The starting design was a nanobody modelled against a largely helical face of a DUF982 domain-containing protein from Mesorhizobium. All structures and binding outcomes here are computational predictions, and none came from an assay.

Target: MGAFSPLQIRLLDDKSISVSSICEAEQALLGQWPNKRAAVHRDACRLIAAAKDGTCNPAIAFAAFKAAAIEQRLLQPTSKSSALRMLNNVTKDLEA

Starting nanobody: EVQLVESGGGLVQAGGSLRLSCVASGIDIENDDMAWYRQPPGNERDWVATIIDEVTFYADSVKGRFTVSRDNAKNTLYLQMNSLEPEDTATYYCWDVDHDIWGQGTLVTVSS

Predicted starting complex, target first:
Amino acid sequence: MGAFSPLQIRLLDDKSISVSSICEAEQALLGQWPNKRAAVHRDACRLIAAAKDGTCNPAIAFAAFKAAAIEQRLLQPTSKSSALRMLNNVTKDLEA
Amino acid sequence: EVQLVESGGGLVQAGGSLRLSCVASGIDIENDDMAWYRQPPGNERDWVATIIDEVTFYADSVKGRFTVSRDNAKNTLYLQMNSLEPEDTATYYCWDVDHDIWGQGTLVTVSS
């Protein structure tokens, strides 16, 4: 059980993982990311390491991880967002 | 209907400023993670900025020039763009990460 709301991440090798802790975020950052040179990915790596060392607020480090996943479009829909997206698609169909 | 509507785009000279707005309807964005993307003409959509709670993250190309903020009373996300460059020309989109909803985009054109 992680300290954070789980993120569903799909890496380039089609591996889907659930990330809800600093340790899991660290492990995910080592996976197959589209661009490990991106500043936000490098910042996430730095802040996650700092959180493990106790020198960064874990919430800030996890936010940096989420921002990296957002930047590279790796987040998968949650059940909440999937239901809302399905509802929006029906609305668009009716308007079209 | 649940939607995000961007506005505030337009034509501006290099060095100028614009503030983009993203107004949400049908959902409350107060506690949502939000992002801005842009799509330059003829190119793929690029990440610009993300706000998670009150922590903001920026692409290197805009860091120091762009600022994300939100006004929860108006259910609106903002992107303040300063020191604009021709390379900032793009259609700008807001994204509610938690609800997975995109706006329609607003065009920003920066002339030299």

Residues are numbered sequentially along each chain, not by an antibody scheme. The nanobody's CDR2 lay over the target's A63, A64 and A67, while CDR3 covered I70 and L84. Aspartates in CDR1 and CDR3 paired with the target's K66 and R85. Each mutant was made from the parent sequence, the best design up to that point.

The first mutant combined I52→M, F57→H and I101→L. The binder's I52 had rested on the target's A63, K66 and A67, F57 on the three alanines, and I101 on L84. The prediction was much poorer binding. No reliable pose emerged, though polar histidine may have suited the alanine patch badly.

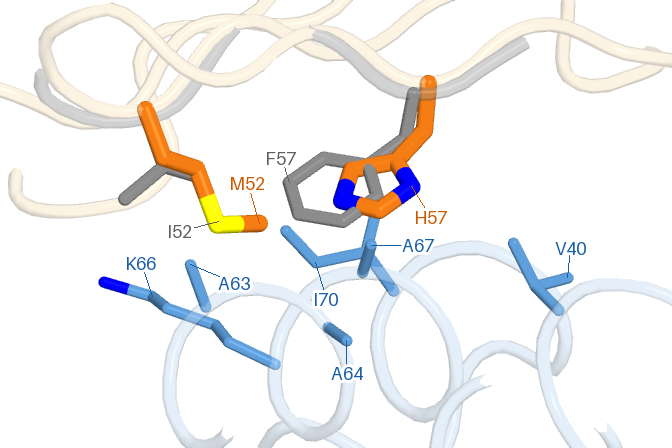
I52→M and F57→H near target A63, A64, K66 and A67, with old side chains gray, new ones orange and target residues blue. Dashes in these pictures mark polar contacts in a single prediction; the text goes by what most predictions agree on, which may be fewer bonds.

D33→K and D98→L replaced aspartates that both formed salt bridges with the target's K66. According to the prediction, the binder became far worse at holding the target. It could not be placed with confidence, plausibly because K66 lost these partners and faced a like charge.

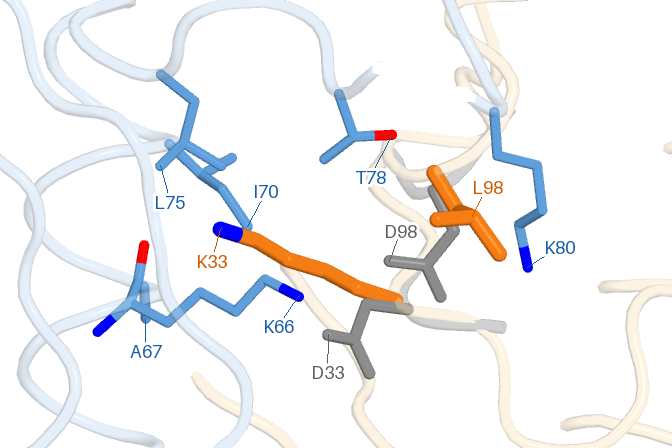
D33→K and D98→L laid onto the earlier pose, near target K66, I70 and K80.

I52→P and D98→Y altered a contact with the alanine patch and a bridge to K66. This mutant was expected to bind much more weakly. Its position was uncertain; proline may have distorted CDR2, and tyrosine could not supply the lost charge.

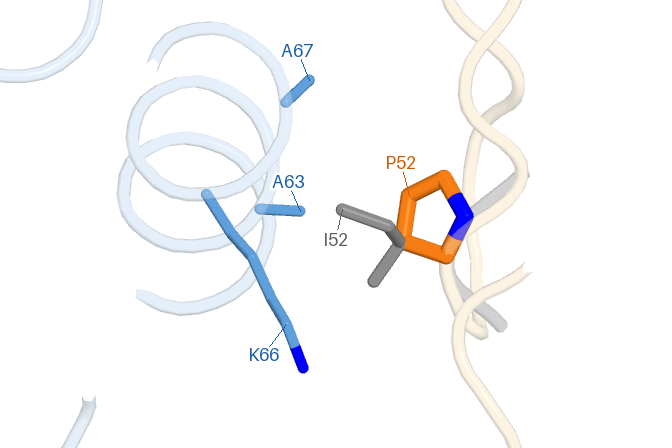
I52→P laid onto the earlier pose, beside target A63, K66 and A67.

Next came A35→H, T50→I and D98→E, where A35 had grazed the target's I70, T50 had met A67, and D98 had bridged to K66. The mutant was predicted to be a far weaker binder. It found no dependable pose despite keeping its charge, perhaps because the larger side chains crowded the interface.

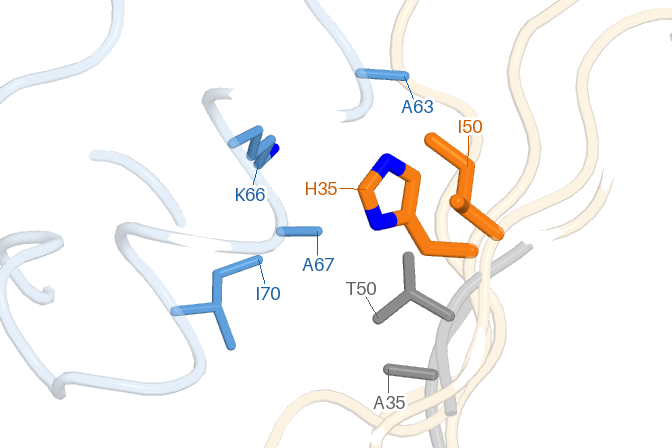
T50→I and A35→H near target K66, A67 and I70.

D33→N, I52→L and D98→L changed three of the residues around the target's K66. Computed binding was much weaker than that of the parent sequence. The pose was unresolved, and neutralizing both aspartates was a plausible cause.

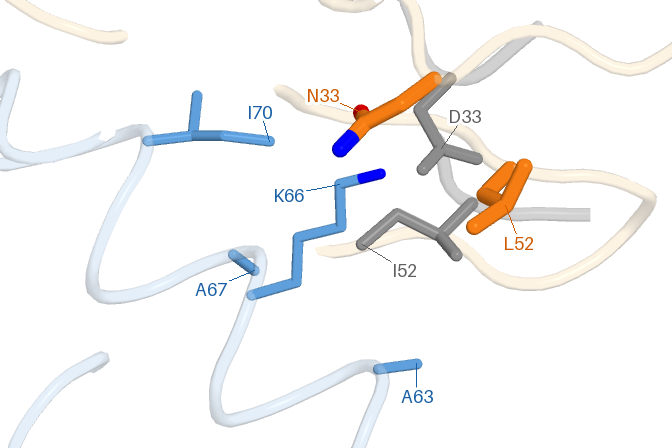
I52→L and D33→N laid onto the earlier pose, near target A63, K66 and A67.

I52→W and D100→F put aromatics in place of the contact with A63, K66 and A67 and the salt bridge to R85. The predicted grip loosened. With no trustworthy pose, I could not separate added bulk from lost charge.

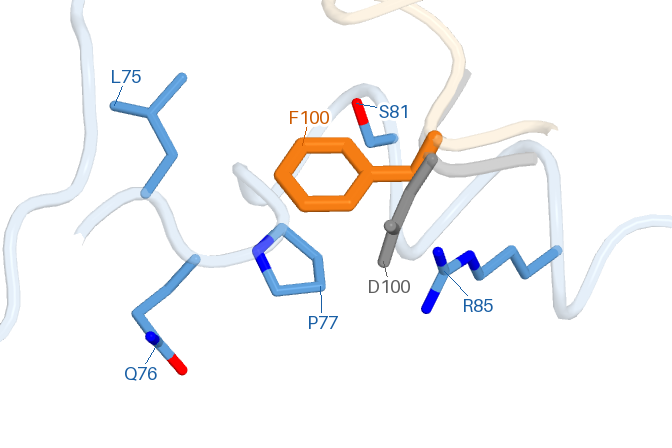
D100→F near target P77, S81 and R85.

I52→G, F57→L and D98→S shrank two side chains on the alanine patch and one paired with K66. The prediction was far poorer binding. No convincing complex formed, possibly because too little hydrophobic cover remained.

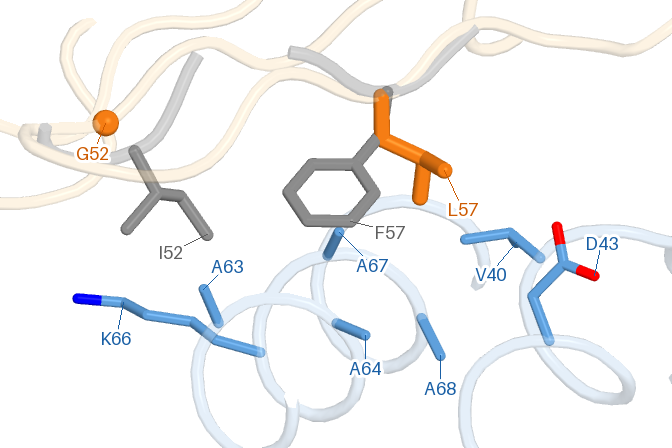
F57→L and I52→G laid onto the earlier pose, near target A63, A64 and A67.

D33→N and D100→G removed the charges that paired with the target's K66 and R85. By the prediction, this binder held the target less well. Its placement was doubtful, but the result fitted a basic surface that favors acidic partners.

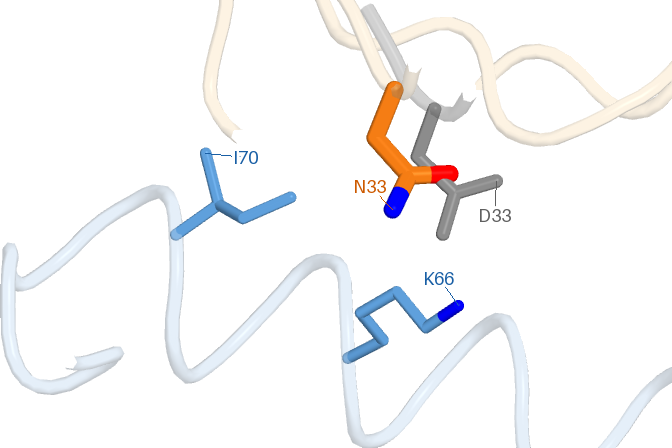
D33→N beside target K66 and I70.

I52→M and F57→Y changed the neighbors lying over the target's alanines. This mutant was predicted to bind worse. M52 kept the isoleucine's contacts, whereas Y57 retained only A67, suggesting that its hydroxyl sat awkwardly on the nonpolar patch.

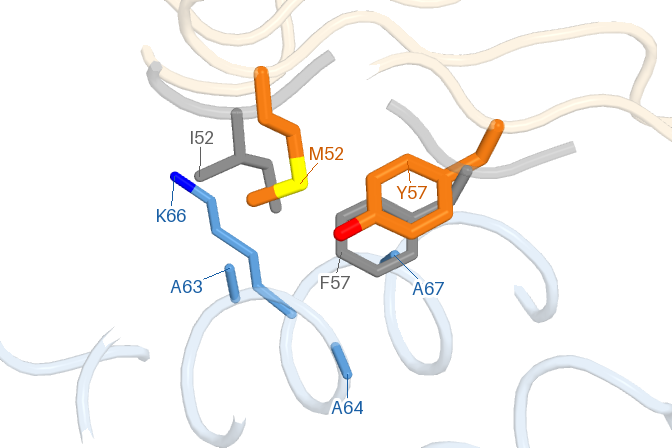
I52→M and F57→Y over target A63, A64, K66 and A67.

D33→T, T50→L and V55→W involved a bridge to K66, a contact with A67, and a valine with no steady partner. The mutant was predicted to be a stronger binder and became the parent sequence. T33 hydrogen-bonded to K66, L50 reached I70 as well as A67, and W55 covered A59, I60 and A63. The broader hydrophobic footprint likely outweighed the loss of the salt bridge and of the binder's Y37 hydrogen bond to the I70 backbone, though no substitution was isolated.

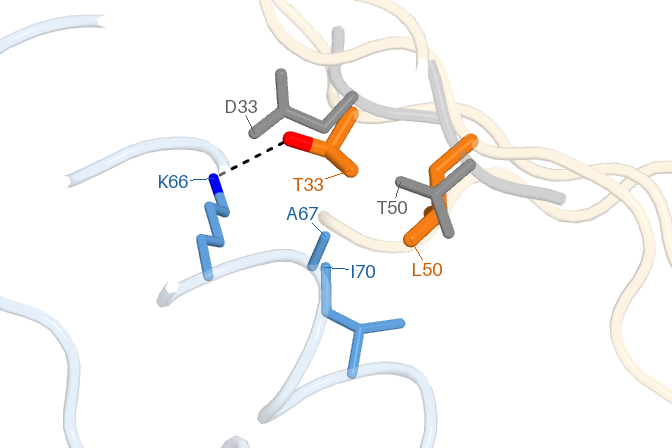
D33→T and T50→L beside target K66, A67 and I70.

D32→H, I52→S and D100→S followed. D32 now paired with the target's K80, I52 lay on A63, K66 and A67, and D100 paired with R85. Modelled binding fell far below that of the parent sequence. No pose was credible, perhaps because two charge pairs and a hydrophobic contact went at once.

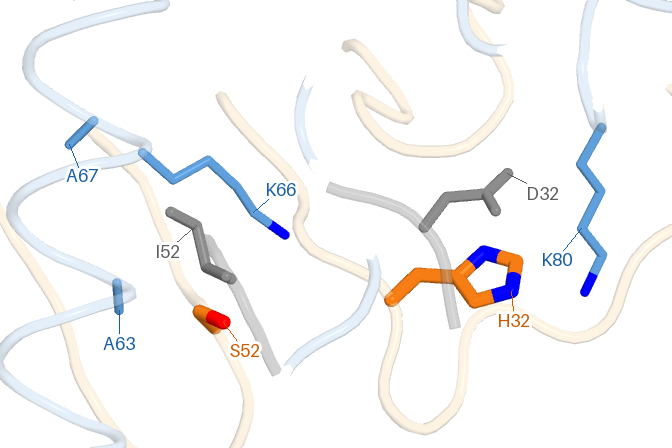
I52→S and D32→H near target A63, K66, A67 and K80.

In CDR3, V97→E and H99→Y replaced residues that touched I70 and the K80–L84 surface, respectively. The predicted grip tightened, and both were carried forward. E97 bridged to K66 and leaned on L75, while Y99 kept the histidine's partners. The binder's D98 gained a salt bridge to K80 and a backbone hydrogen bond with S81, although I101 left L84. Giving K66 a new acidic partner may have helped.

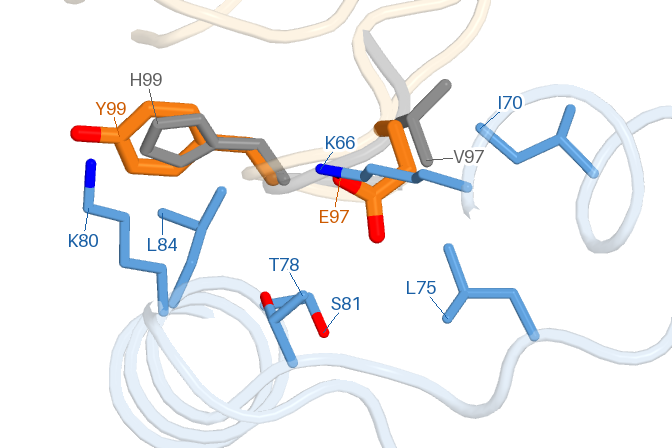
H99→Y and V97→E among target K66, L75, K80 and L84.

D32→E, I52→V and D98→N came next. D32 only brushed K80, I52 held its usual patch, and D98 bridged to K80 and made backbone hydrogen bonds with T78 and S81. Predicted binding was essentially unaffected, so the parent sequence stayed. E32 had no steady partner, V52 touched only A63, and the binder's Y99 lost K80. New backbone hydrogen bonds, from N98 to S81 and R85 and from the binder's V2 to N88, may have compensated.

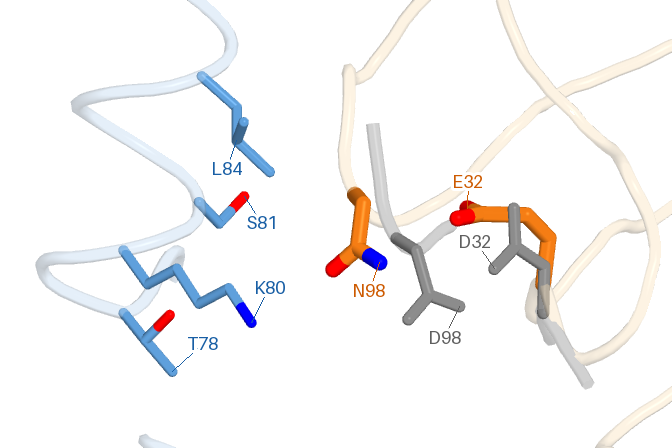
D98→N and D32→E near target T78, K80, S81 and L84.

F57→Y and D100→A altered the ring on the three alanines and the bridge to R85. According to the prediction, the binder became worse at holding the target. Y57 lost A63, as it had before, and A100 touched R85 without pairing with its charge. Either could have contributed.

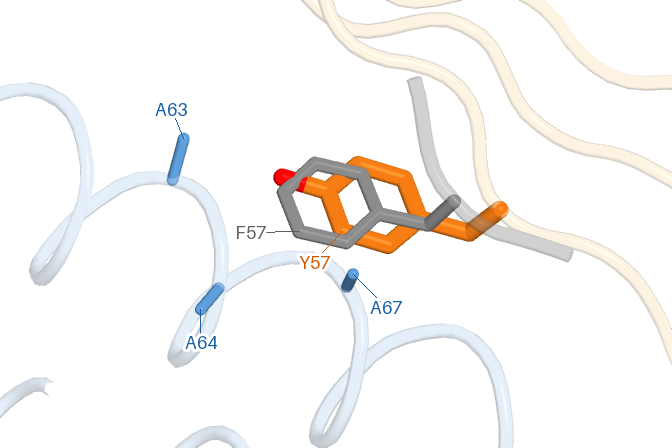
F57→Y over target A63, A64 and A67.

L50→Y, F57→L and Y99→F changed the residues covering A67 and I70, the alanine patch, and K80 and L84. This mutant was expected to bind far worse. The nanobody adopted a different pose, with Y50 on I70, L57 shifted to A67, I70 and E71, and F99 without a steady contact. Redistributing bulk across CDR2 may have spoiled its fit to the helix.

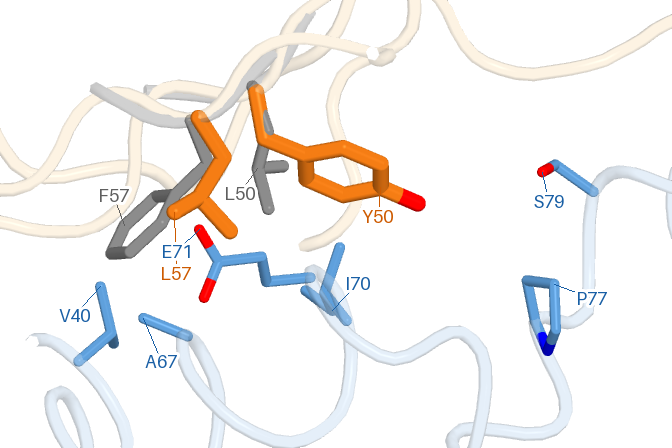
F57→L and L50→Y near target A67, I70 and E71, with the old binder laid onto the new pose.

D28→T, T33→D and I52→V involved a residue with no steady contact, the threonine hydrogen-bonded to K66, and the isoleucine on A63, K66 and A67. The mutant was computed to be a stronger binder and became the parent sequence. D33 regained its bridge to K66, V52 touched only A63, and T28 remained unengaged. In the binder's framework, E44 and D46 paired with the target's R73 and W47 gained A67, while D98 lost its backbone bond with S81. The added charge pairs seemed the likeliest explanation.

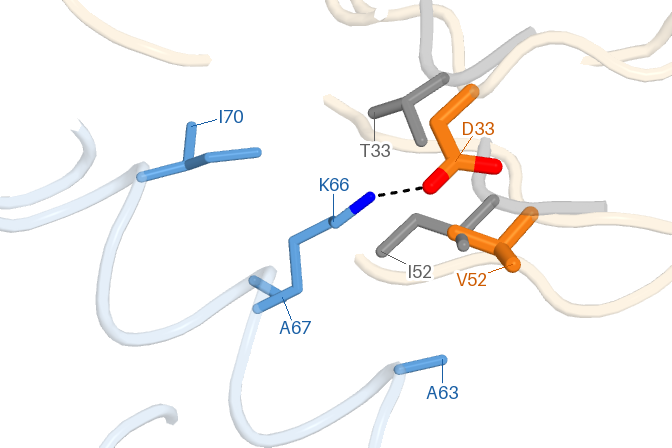
I52→V and T33→D beside target A63, K66 and A67.

D53→E and E54→K, at positions without steady contacts, accompanied D98→N, whose aspartate made a backbone hydrogen bond with T78. Predicted binding was on par with the parent sequence, which was kept. E53 and K54 stayed unengaged, N98 grazed S81, and E97 lost L75. With D33 and E97 available to K66, the charge at 98 was apparently dispensable.

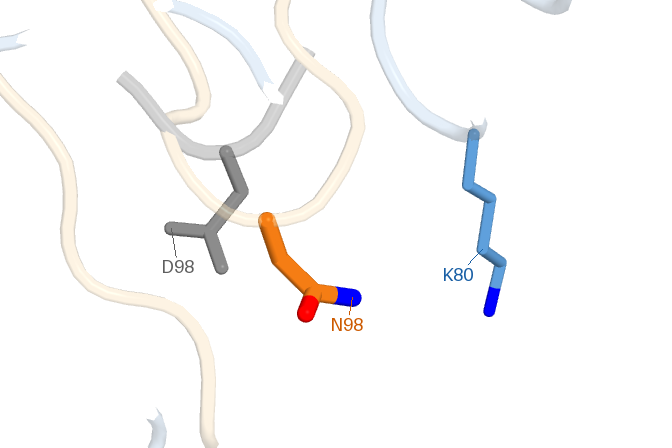
D98→N beside target K80.

The best design overall was therefore the mutant made by D28→T, T33→D and I52→V. It differed from the start by D28→T, T50→L, I52→V, V55→W, V97→E and H99→Y, and was predicted to bind far better, with a confidently modelled interface.

Final nanobody: EVQLVESGGGLVQAGGSLRLSCVASGITIENDDMAWYRQPPGNERDWVALIVDEWTFYADSVKGRFTVSRDNAKNTLYLQMNSLEPEDTATYYCWDEDYDIWGQGTLVTVSS

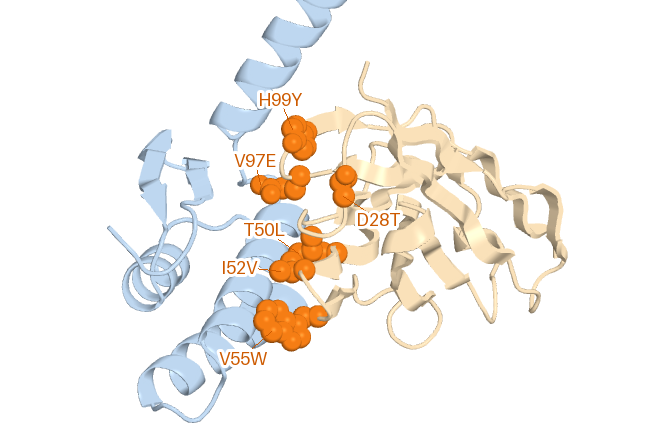
The whole final complex, with the target pale blue, the binder pale orange, and side chains that differ from the start as orange spheres.

For this target, the predictions favored a hydrophobic center ringed by acids. The binder's W47, L50, V52, W55, F57 and W95 covered the helix from A59 to I70. The favored choices were phenylalanine at 57, leucine at 50, a large aromatic at 55, and valine or isoleucine at 52. Around them, D33 and E97 paired with the target's K66, E44 and D46 with R73, and D100 with R85, while Y99 lay against K80 and L84.

The predictions argued against replacing F57 or D100, putting a very small, polar or bulky residue at 52, or stripping K66 of its acidic partners. Position 98 tolerated asparagine in designs that carried E97. Since every mutant combined substitutions, these preferences remained inferences about individual positions.